# Reading an Acidic Helix: A Nanobody Against a Phage Regulatory Protein

A glutamate stands on one helix of this site, with an aspartate three positions before it and a leucine directly after it. Charge and grease thus lie side by side, and a binder has to answer both. The target is a phage regulatory protein from Methylovorus glucosotrophus, possibly a single domain of it. The binder is a nanobody. The structures and the effects described here all come from a prediction model, and no experiment has tested them.

Target sequence: MFRMDKHQKNVVDQVISLIEGGRPALAAALDISEQAIHKWVKSGRIPTERVRDVEELINFQITRYEMRPDIYGTQPENKAA

Starting nanobody: QVQLQESGGGLVQPGGSLRLSCAASGLTFPILYMSWYRQAPGKERELVATTNFIIGTTQYADSVKGRFTISRDNAKNTVSLQMNSLKPEDTAVYYCNLYRISGGGRYNYWGQGTQVTVSS

Modelled complex:
């Protein structure tokens, strides 16, 4: 299939778009290979063990609840009702 | 070995300005955050300002918003803090902090501190 665009970014692409220097900079900041980043892009998933590192790296602009709702569920409310 | 060197502290009158600088050396990894903390006598060390070296965001303690500006220079591995409209309550030792992650570890590096004194 040659359709690349749905104008919808997966969460991995969203994270990369925040980073000055793109995929190489993300790989360097996490001390992992660019091949590992490529796998994340293909799968659309940030590995469970990396979720907290990534959210810190991007100053929580995208959180664990957005990256892996399948693991963390929905973001808790900050105030009790 | 990572080393942080602060400079720019001193004595200034209320309403005055100072600019702090912190240069990091011995880095073999990208900086994630650099921050300024301060500690007044008898008080706990508190965060003043932080900047993310990866995405460029900044964050400030409420007590300094609008008066202090943190800036970064990725090429020089340097962070600066422009402090305007200084008040006596800003008197403290100001510490540079560098934060990074690697292999699941979290690493903090601290400078020796530079004294800021705001007094008439």
């Amino acid at each position: 299939m040659f359709r690349m665009d749905k104008h919808q970014k997966n969460v991995v692409d969203q994270v990369i778009s925040l980073i000055e220097g793109g995929r190489p900079a993300l790989a360097a900041a996490l001390d992992i290979s660019e091949q590992a980043i490529h796998k994340w892009v293909k799968s659309g998933r940030i590995p469970t063990e990396r979720v907290r590192d990534v959210e810190e790296l991007i100053n929580f602009q995208i959180t664990r609840y957005e990256m892996r709702p399948d693991i963390y569920g929905t973001q808790p409310e900050n105030k009790a009702a | 070995q990572v080393q942080l060197q602060e400079s720019g502290g001193g004595l200034v009158q209320p309403g005055g300005s100072l600019r702090l600088s912190c240069a990091a050396s011995g880095l073999t990894f990208p900086i994630l955050y650099m921050s300024w903390y301060r500690q007044a006598p008898g008080k706990e060390r508190e965060l003043v300002a932080t900047t993310n070296f990866i995405i460029g965001t900044t964050q400030y303690a409420d007590s300094v918003k609008g008066r202090f500006t943190i800036s970064r220079d990725n090429a020089k591995n340097t962070v600066s803090l422009q402090m305007n409209s200084l008040k006596p309550e800003d008197t403290a030792v100001y510490y540079c902090n560098l934060y990074r992650i690697s292999g699941g570890g979290r690493y903090n590096y601290w400078g020796q501190g530079t004294q800021v004194t705001v007094s008439s």

Residues are numbered sequentially along each chain shown, not by an antibody scheme.

## The site and the starting interface

The glutamate is the target's E56; its neighbors are D53 and L57. Close by lie a helix bearing A25, A28 and A29, and loop residues I19, E20 and N59. In the starting model, the binder's CDR3 faces the acids: R106 forms salt bridges with D53 and E56, Y99 hydrogen-bonds to E56, and I101 packs on D53. I54 and I55 of CDR2 cover I19 and nearby hydrophobic residues, while P30, L32 and Y33 of CDR1 meet the alanines, L57 and N59.

## The alanine helix and the E20 edge

When P30S is introduced into the starting design, predicted binding to the target improves, and the substitution is carried forward. In CDR1, P30 packs on the target's A28 and A29. S30 still packs on A29 and its side chain hydrogen-bonds to the backbone of A28. Proline's side chain cannot form such a bond, which may explain the gain.

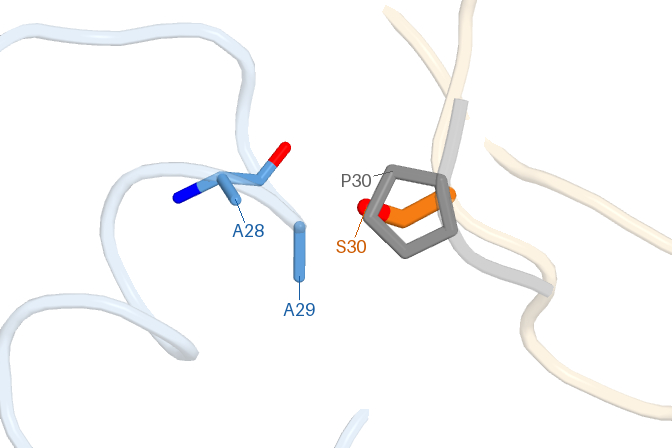
P30S beside the target's A28 and A29, with the old side chain in gray, the new one in orange and target residues in blue. The close-ups each come from a single predicted structure, whose polar contacts are dashed; the text goes by what most predictions agree on, which may be fewer bonds.

For G56K, in CDR2, the computed result is weaker binding to the target, so the running best stands. G56 hardly reaches the target's E20, whereas K56 packs on it and forms a salt bridge. Yet R72, in the binder's framework, loses its own salt bridge with E20, and I55 loses its packing on I19. The new charge pair probably replaces an old one rather than adding to it.

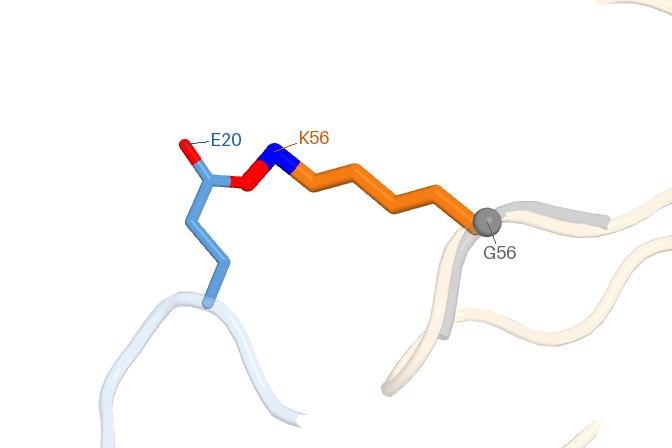
G56K beside the target's E20.

## The acidic pair, D53 and E56

The predicted grip of the I101R variant on the target loosens greatly, and the substitution is dropped. I101, in CDR3, packs on the target's D53; with R101 the model no longer settles on a trustworthy placement. Opposite charge alone would seem to favor arginine here, so its length and polarity may be what this spot tolerates poorly.

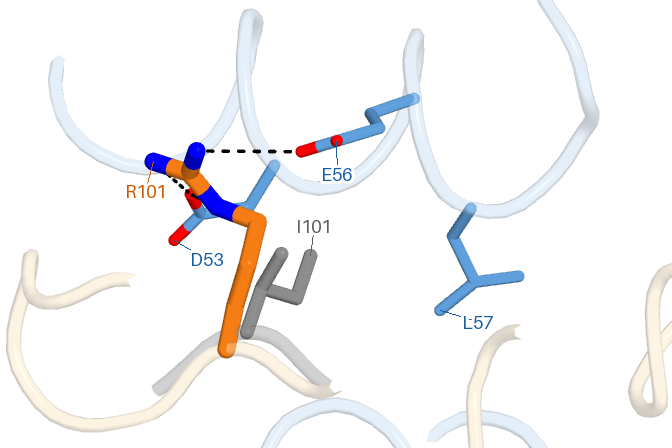
I101R near the target's D53, E56 and L57.

Entry for the double design Y99K/R106K, both in CDR3: relative to the running best, predicted binding deteriorates, and neither change is kept. K99 exchanges tyrosine's hydrogen bond and packing on the target's E56 for a salt bridge. K106 holds no steady contact, where R106 had paired with both D53 and E56. The lost charge pairing is a plausible cause, but the two effects cannot be separated.

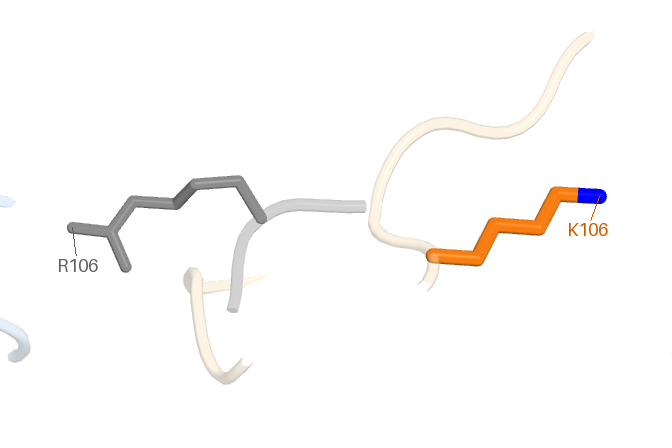
R106K, with the old binder laid onto the new pose; no target residue is close enough to be drawn.

Scoring I101A suggests much poorer binding to the target, and I101 stays. The isoleucine's packing on the target's D53 disappears, leaving A101 only faint contact with A29 and E56. Alanine is probably too small to fill the space.

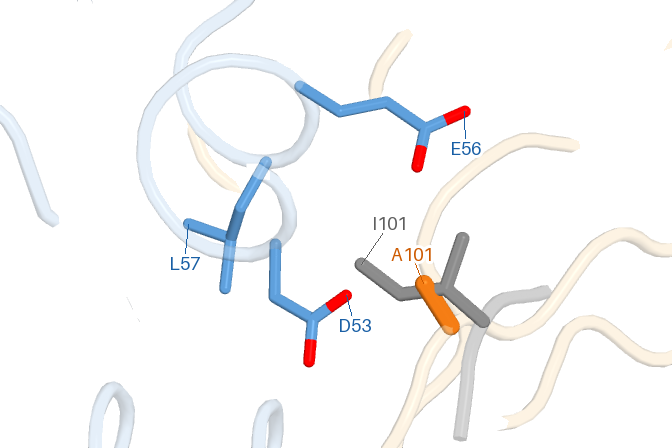
I101A near the target's D53, E56 and L57.

Mutant I101Y comes next, its predicted target binding severely diminished; the running best is unchanged. The packing on the target's D53 gives way to a placement the model does not trust. Tyrosine is hydrophobic in part, but its bulk may be excessive here.

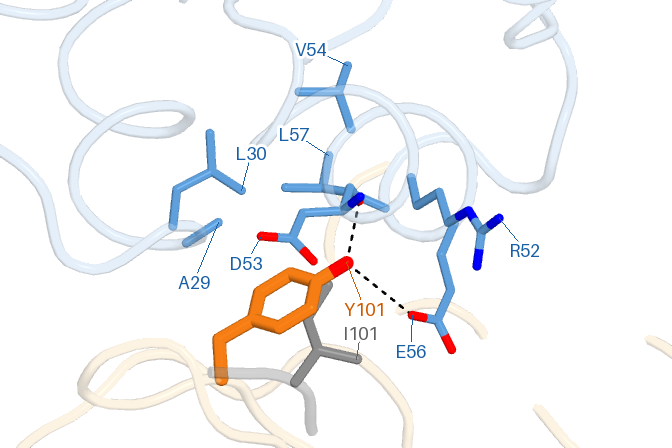
I101Y among target residues including A29, R52, D53, E56 and L57.

When T57N/Y99R is introduced into the running best, predicted binding to the target declines sharply, and both substitutions are dropped. T57, in CDR2, only brushes the target's N59 and Q61, while Y99 hydrogen-bonds to E56 and packs on it. Neither replacement has a reliable position. Arginine could in principle pair with E56, so the contacts do not explain the size of the loss, nor say which change causes it.

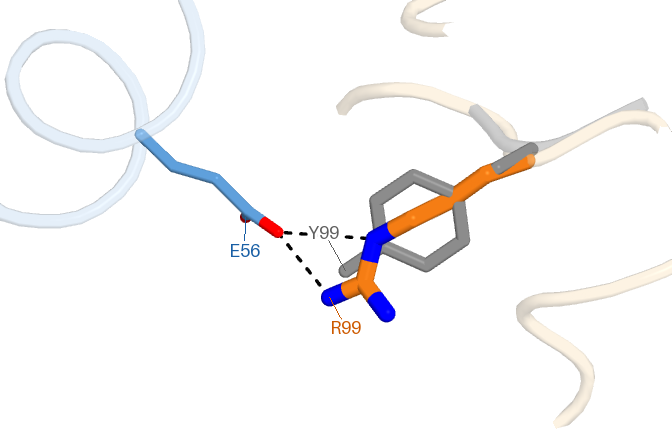
Y99R beside the target's E56.

## Around L57

For L32P/I54L, the computed result is tighter binding to the target, and both substitutions join the running best. In CDR1, L32 packs on the target's E56 and L57, while P32 keeps only L57. In CDR2, L54 holds the contacts of I54 with I19 and L57, along with a backbone-to-backbone hydrogen bond to E20, and adds packing on A25 and A29. S30, Y33 and N52 also gain contacts, though R72 loses its salt bridge with E20. Leucine's wider hydrophobic contact is a likely contributor, but the pair was not tested apart.

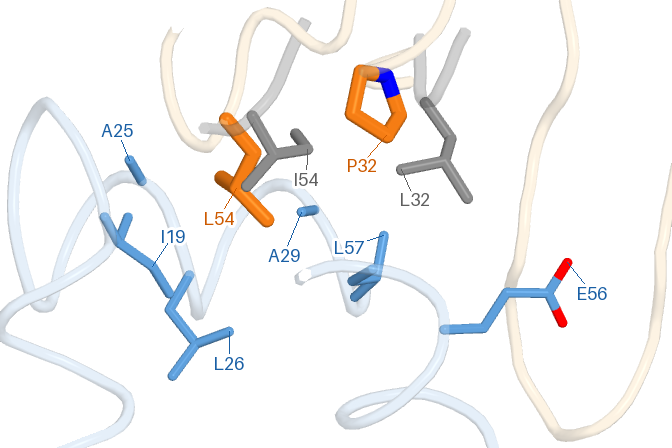
L32P/I54L among the target's I19, A25, A29, E56 and L57.

The predicted grip of the R106L variant on the target loosens greatly, and R106 is retained. This CDR3 arginine forms salt bridges with the target's D53 and E56; L106 has no dependable placement. Leucine carries no charge to offer the two acids, which probably accounts for much of the loss.

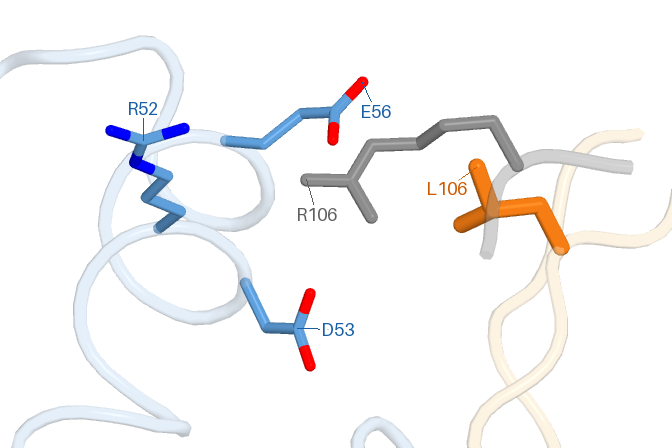
R106L near the target's R52, D53 and E56.

Entry for S30T; relative to the running best, predicted binding persists essentially unchanged, and S30 is kept. Both side chains pack on the target's A28. Threonine's additional methyl group seems to find nothing new to touch.

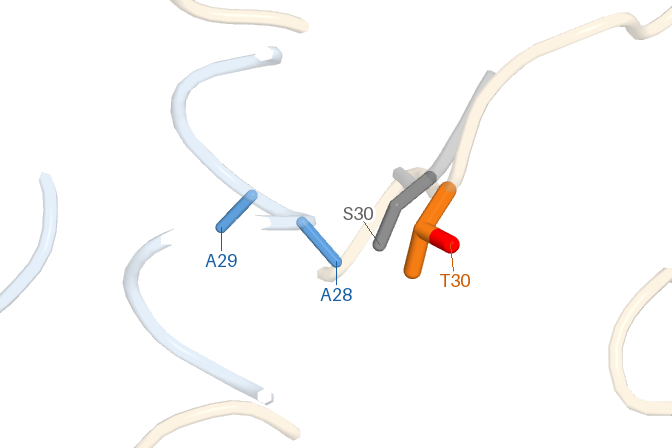
S30T beside the target's A28 and A29.

Scoring Y33I/L54W suggests much poorer binding to the target, and neither substitution is adopted. Y33, in CDR1, hydrogen-bonds to the backbone of the target's E56 and L57 and packs on L57; I33 makes no lasting contact. W54 keeps the backbone bond to E20 and packs on A25, A28, A29 and L57, but leaves I19. Three binder contacts with N59 vanish too. Isoleucine's inability to hydrogen-bond through its side chain may contribute, though the tryptophan could share the blame.

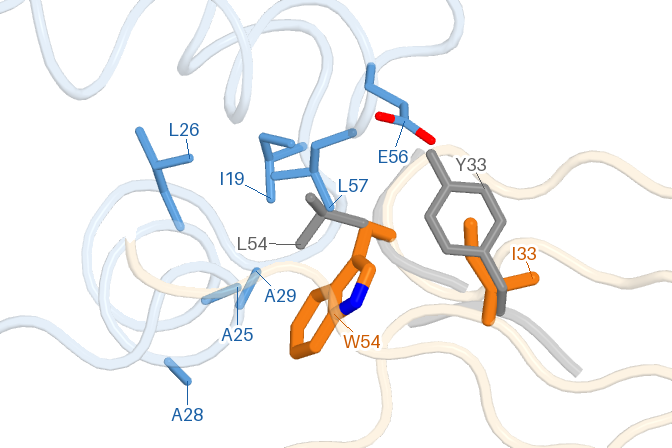
Y33I/L54W among the target's I19, A25, A28, A29, E56 and L57.

## The joined surface

Mutant I101K follows, its predicted target binding severely diminished; I101 remains. In the current running best, this CDR3 isoleucine packs on the target's D53, E56 and L57. K101 has no credible placement. As with arginine, a long charged chain probably makes a poor substitute for compact hydrophobic packing, even beside two acids.

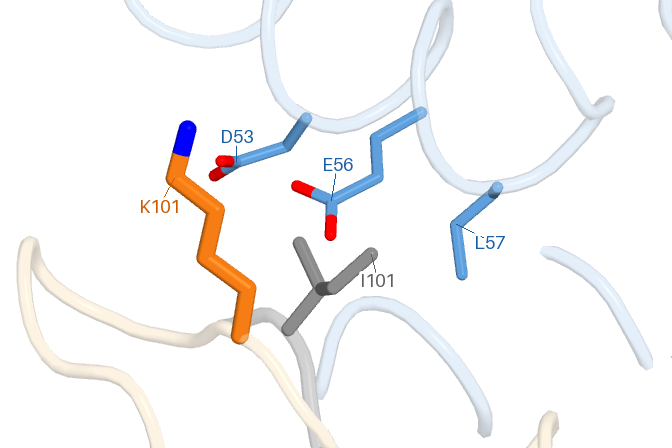
I101K near the target's D53, E56 and L57.

When L54Y/G56A is introduced into the running best, predicted binding to the target declines sharply, and both CDR2 positions stay as they were. Y54 keeps its contacts with the target's I19, A25, A29 and E20 but loses L57. A56, like G56, scarcely meets E20. Elsewhere, I101 also lets go of L57, and S30 and N52 lose contacts, while R106 gains packing on D53. Reduced hydrophobic cover on L57 may matter, but the double change leaves the cause open.

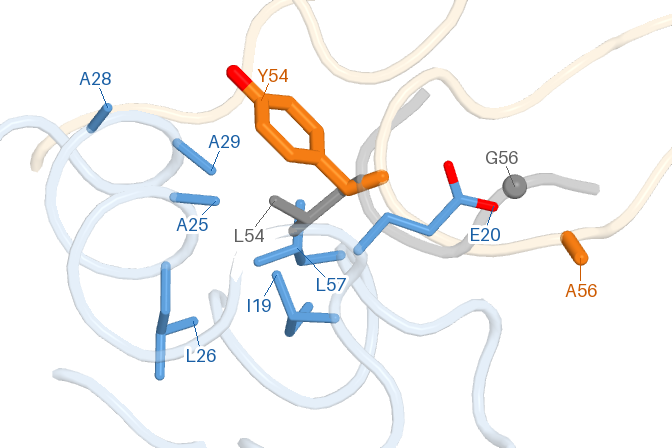
L54Y/G56A among the target's I19, E20, A25, A28, A29 and L57.

For Y33W/L54S, the computed result is much weaker binding to the target, so the running best stands. Y33 bonds to the backbone of the target's E56 and L57, and L54 packs on I19, A25, A29 and L57. The replacements have no reliable positions. Serine is small and polar, a likely handicap among hydrophobic residues, but tryptophan's share is unknown.

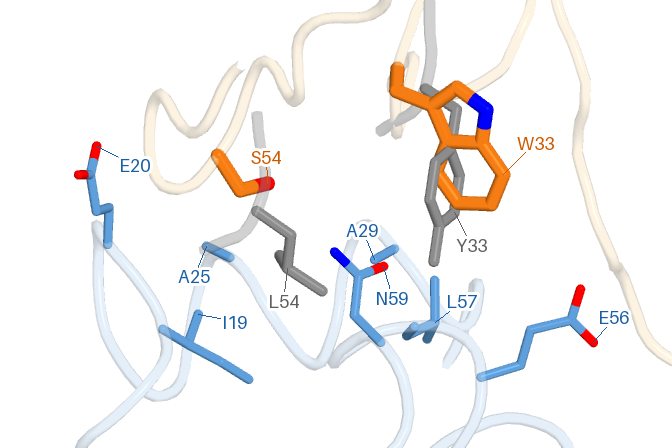
Y33W/L54S, laid onto the earlier design's pose, near the target's I19, E20, A25, A29, E56, L57 and N59.

The predicted grip of the P32I variant on the target tightens, and the substitution is carried forward. P32, in CDR1, packs on the target's L57; I32 packs on both L57 and A29. Y33 gains contacts with N59, and R72 regains its salt bridge with E20, while S30 loses A28, Y33 loses its packing on L57, and N52 loses its bond to N59. Isoleucine's larger hydrophobic side chain probably helps by covering more of the site.

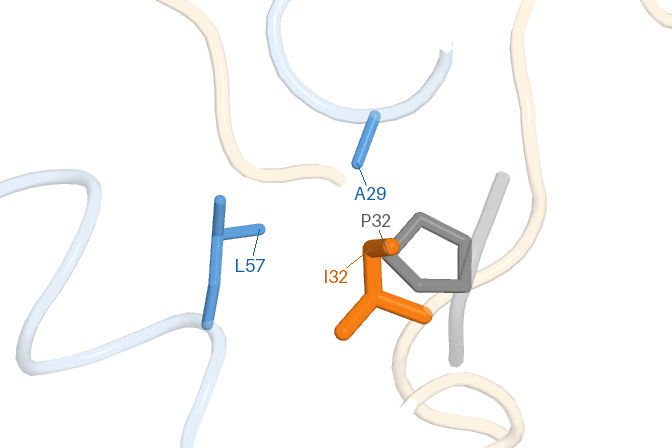
P32I beside the target's A29 and L57.

Entry for S102T/R106D, both in CDR3; relative to the running best, predicted binding deteriorates, and neither substitution is kept. T102 grazes the target's D53 just as S102 does. D106 replaces the salt bridges to D53 and E56 with a like charge close to E56, and I32 loses its packing on A29. Repulsion between acids is the likely reason, although the threonine was not tested alone.

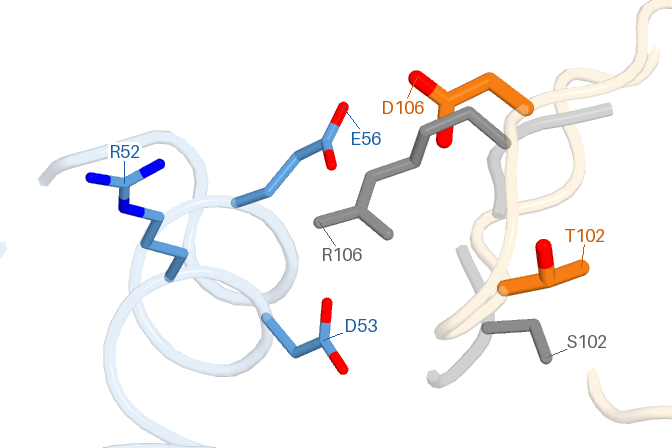
S102T/R106D near the target's R52, D53 and E56.

## The final interface

The last running best is the overall best. It differs from the start by P30S, L32I and I54L, and is predicted to bind far better.

Final nanobody: QVQLQESGGGLVQPGGSLRLSCAASGLTFSIIYMSWYRQAPGKERELVATTNFLIGTTQYADSVKGRFTISRDNAKNTVSLQMNSLKPEDTAVYYCNLYRISGGGRYNYWGQGTQVTVSS

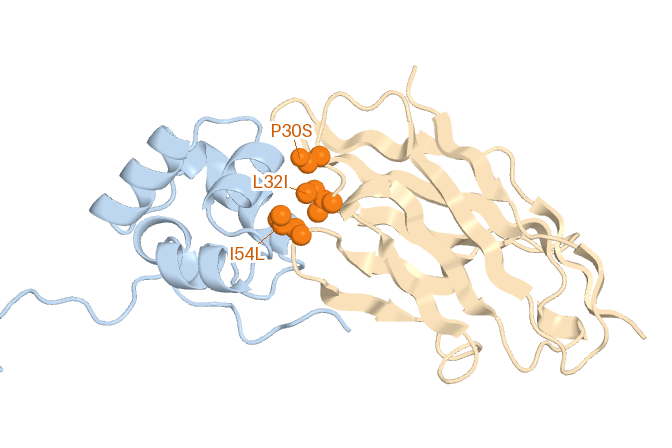
The whole final complex, with the target in pale blue, the binder in pale orange and the changed side chains as orange spheres.

In its confident model, R106 and Y99 engage the target's E56, with R106 also reaching D53. I101 packs on D53, E56 and L57; I32 on A29 and L57; L54 on I19, A25 and A29. Y33 bonds to E56 and N59, and R72 pairs with E20.

## What this target wants from a binder

The predictions most clearly favor a mid-sized hydrophobic residue at binder position 101. Alanine, tyrosine, arginine and lysine each fare far worse there as single changes, so the nearby acids are no invitation to place a positive charge at this point.

That charge belongs at position 106, where arginine meets D53 and E56. Leucine alone is far worse; lysine and aspartate also lose, though each arrived with a second change. The size of these losses does not simply follow charge.

Positions 32 and 54 favor hydrophobic side chains against the alanines, L57 and I19. Isoleucine beats proline at 32 in a direct comparison. Leucine at 54 belongs to a successful pair, while tryptophan, tyrosine and serine appear only in losing pairs. Tyrosine seems worth keeping at 33 and 99, with the same caution: its replacements were never tested alone.

At position 30, serine is favored over proline and threonine is equivalent, even though serine's contacts come and go. At position 56, the predictions advise against lysine: a new salt bridge to E20 is a poor bargain if it costs an existing one and nearby packing.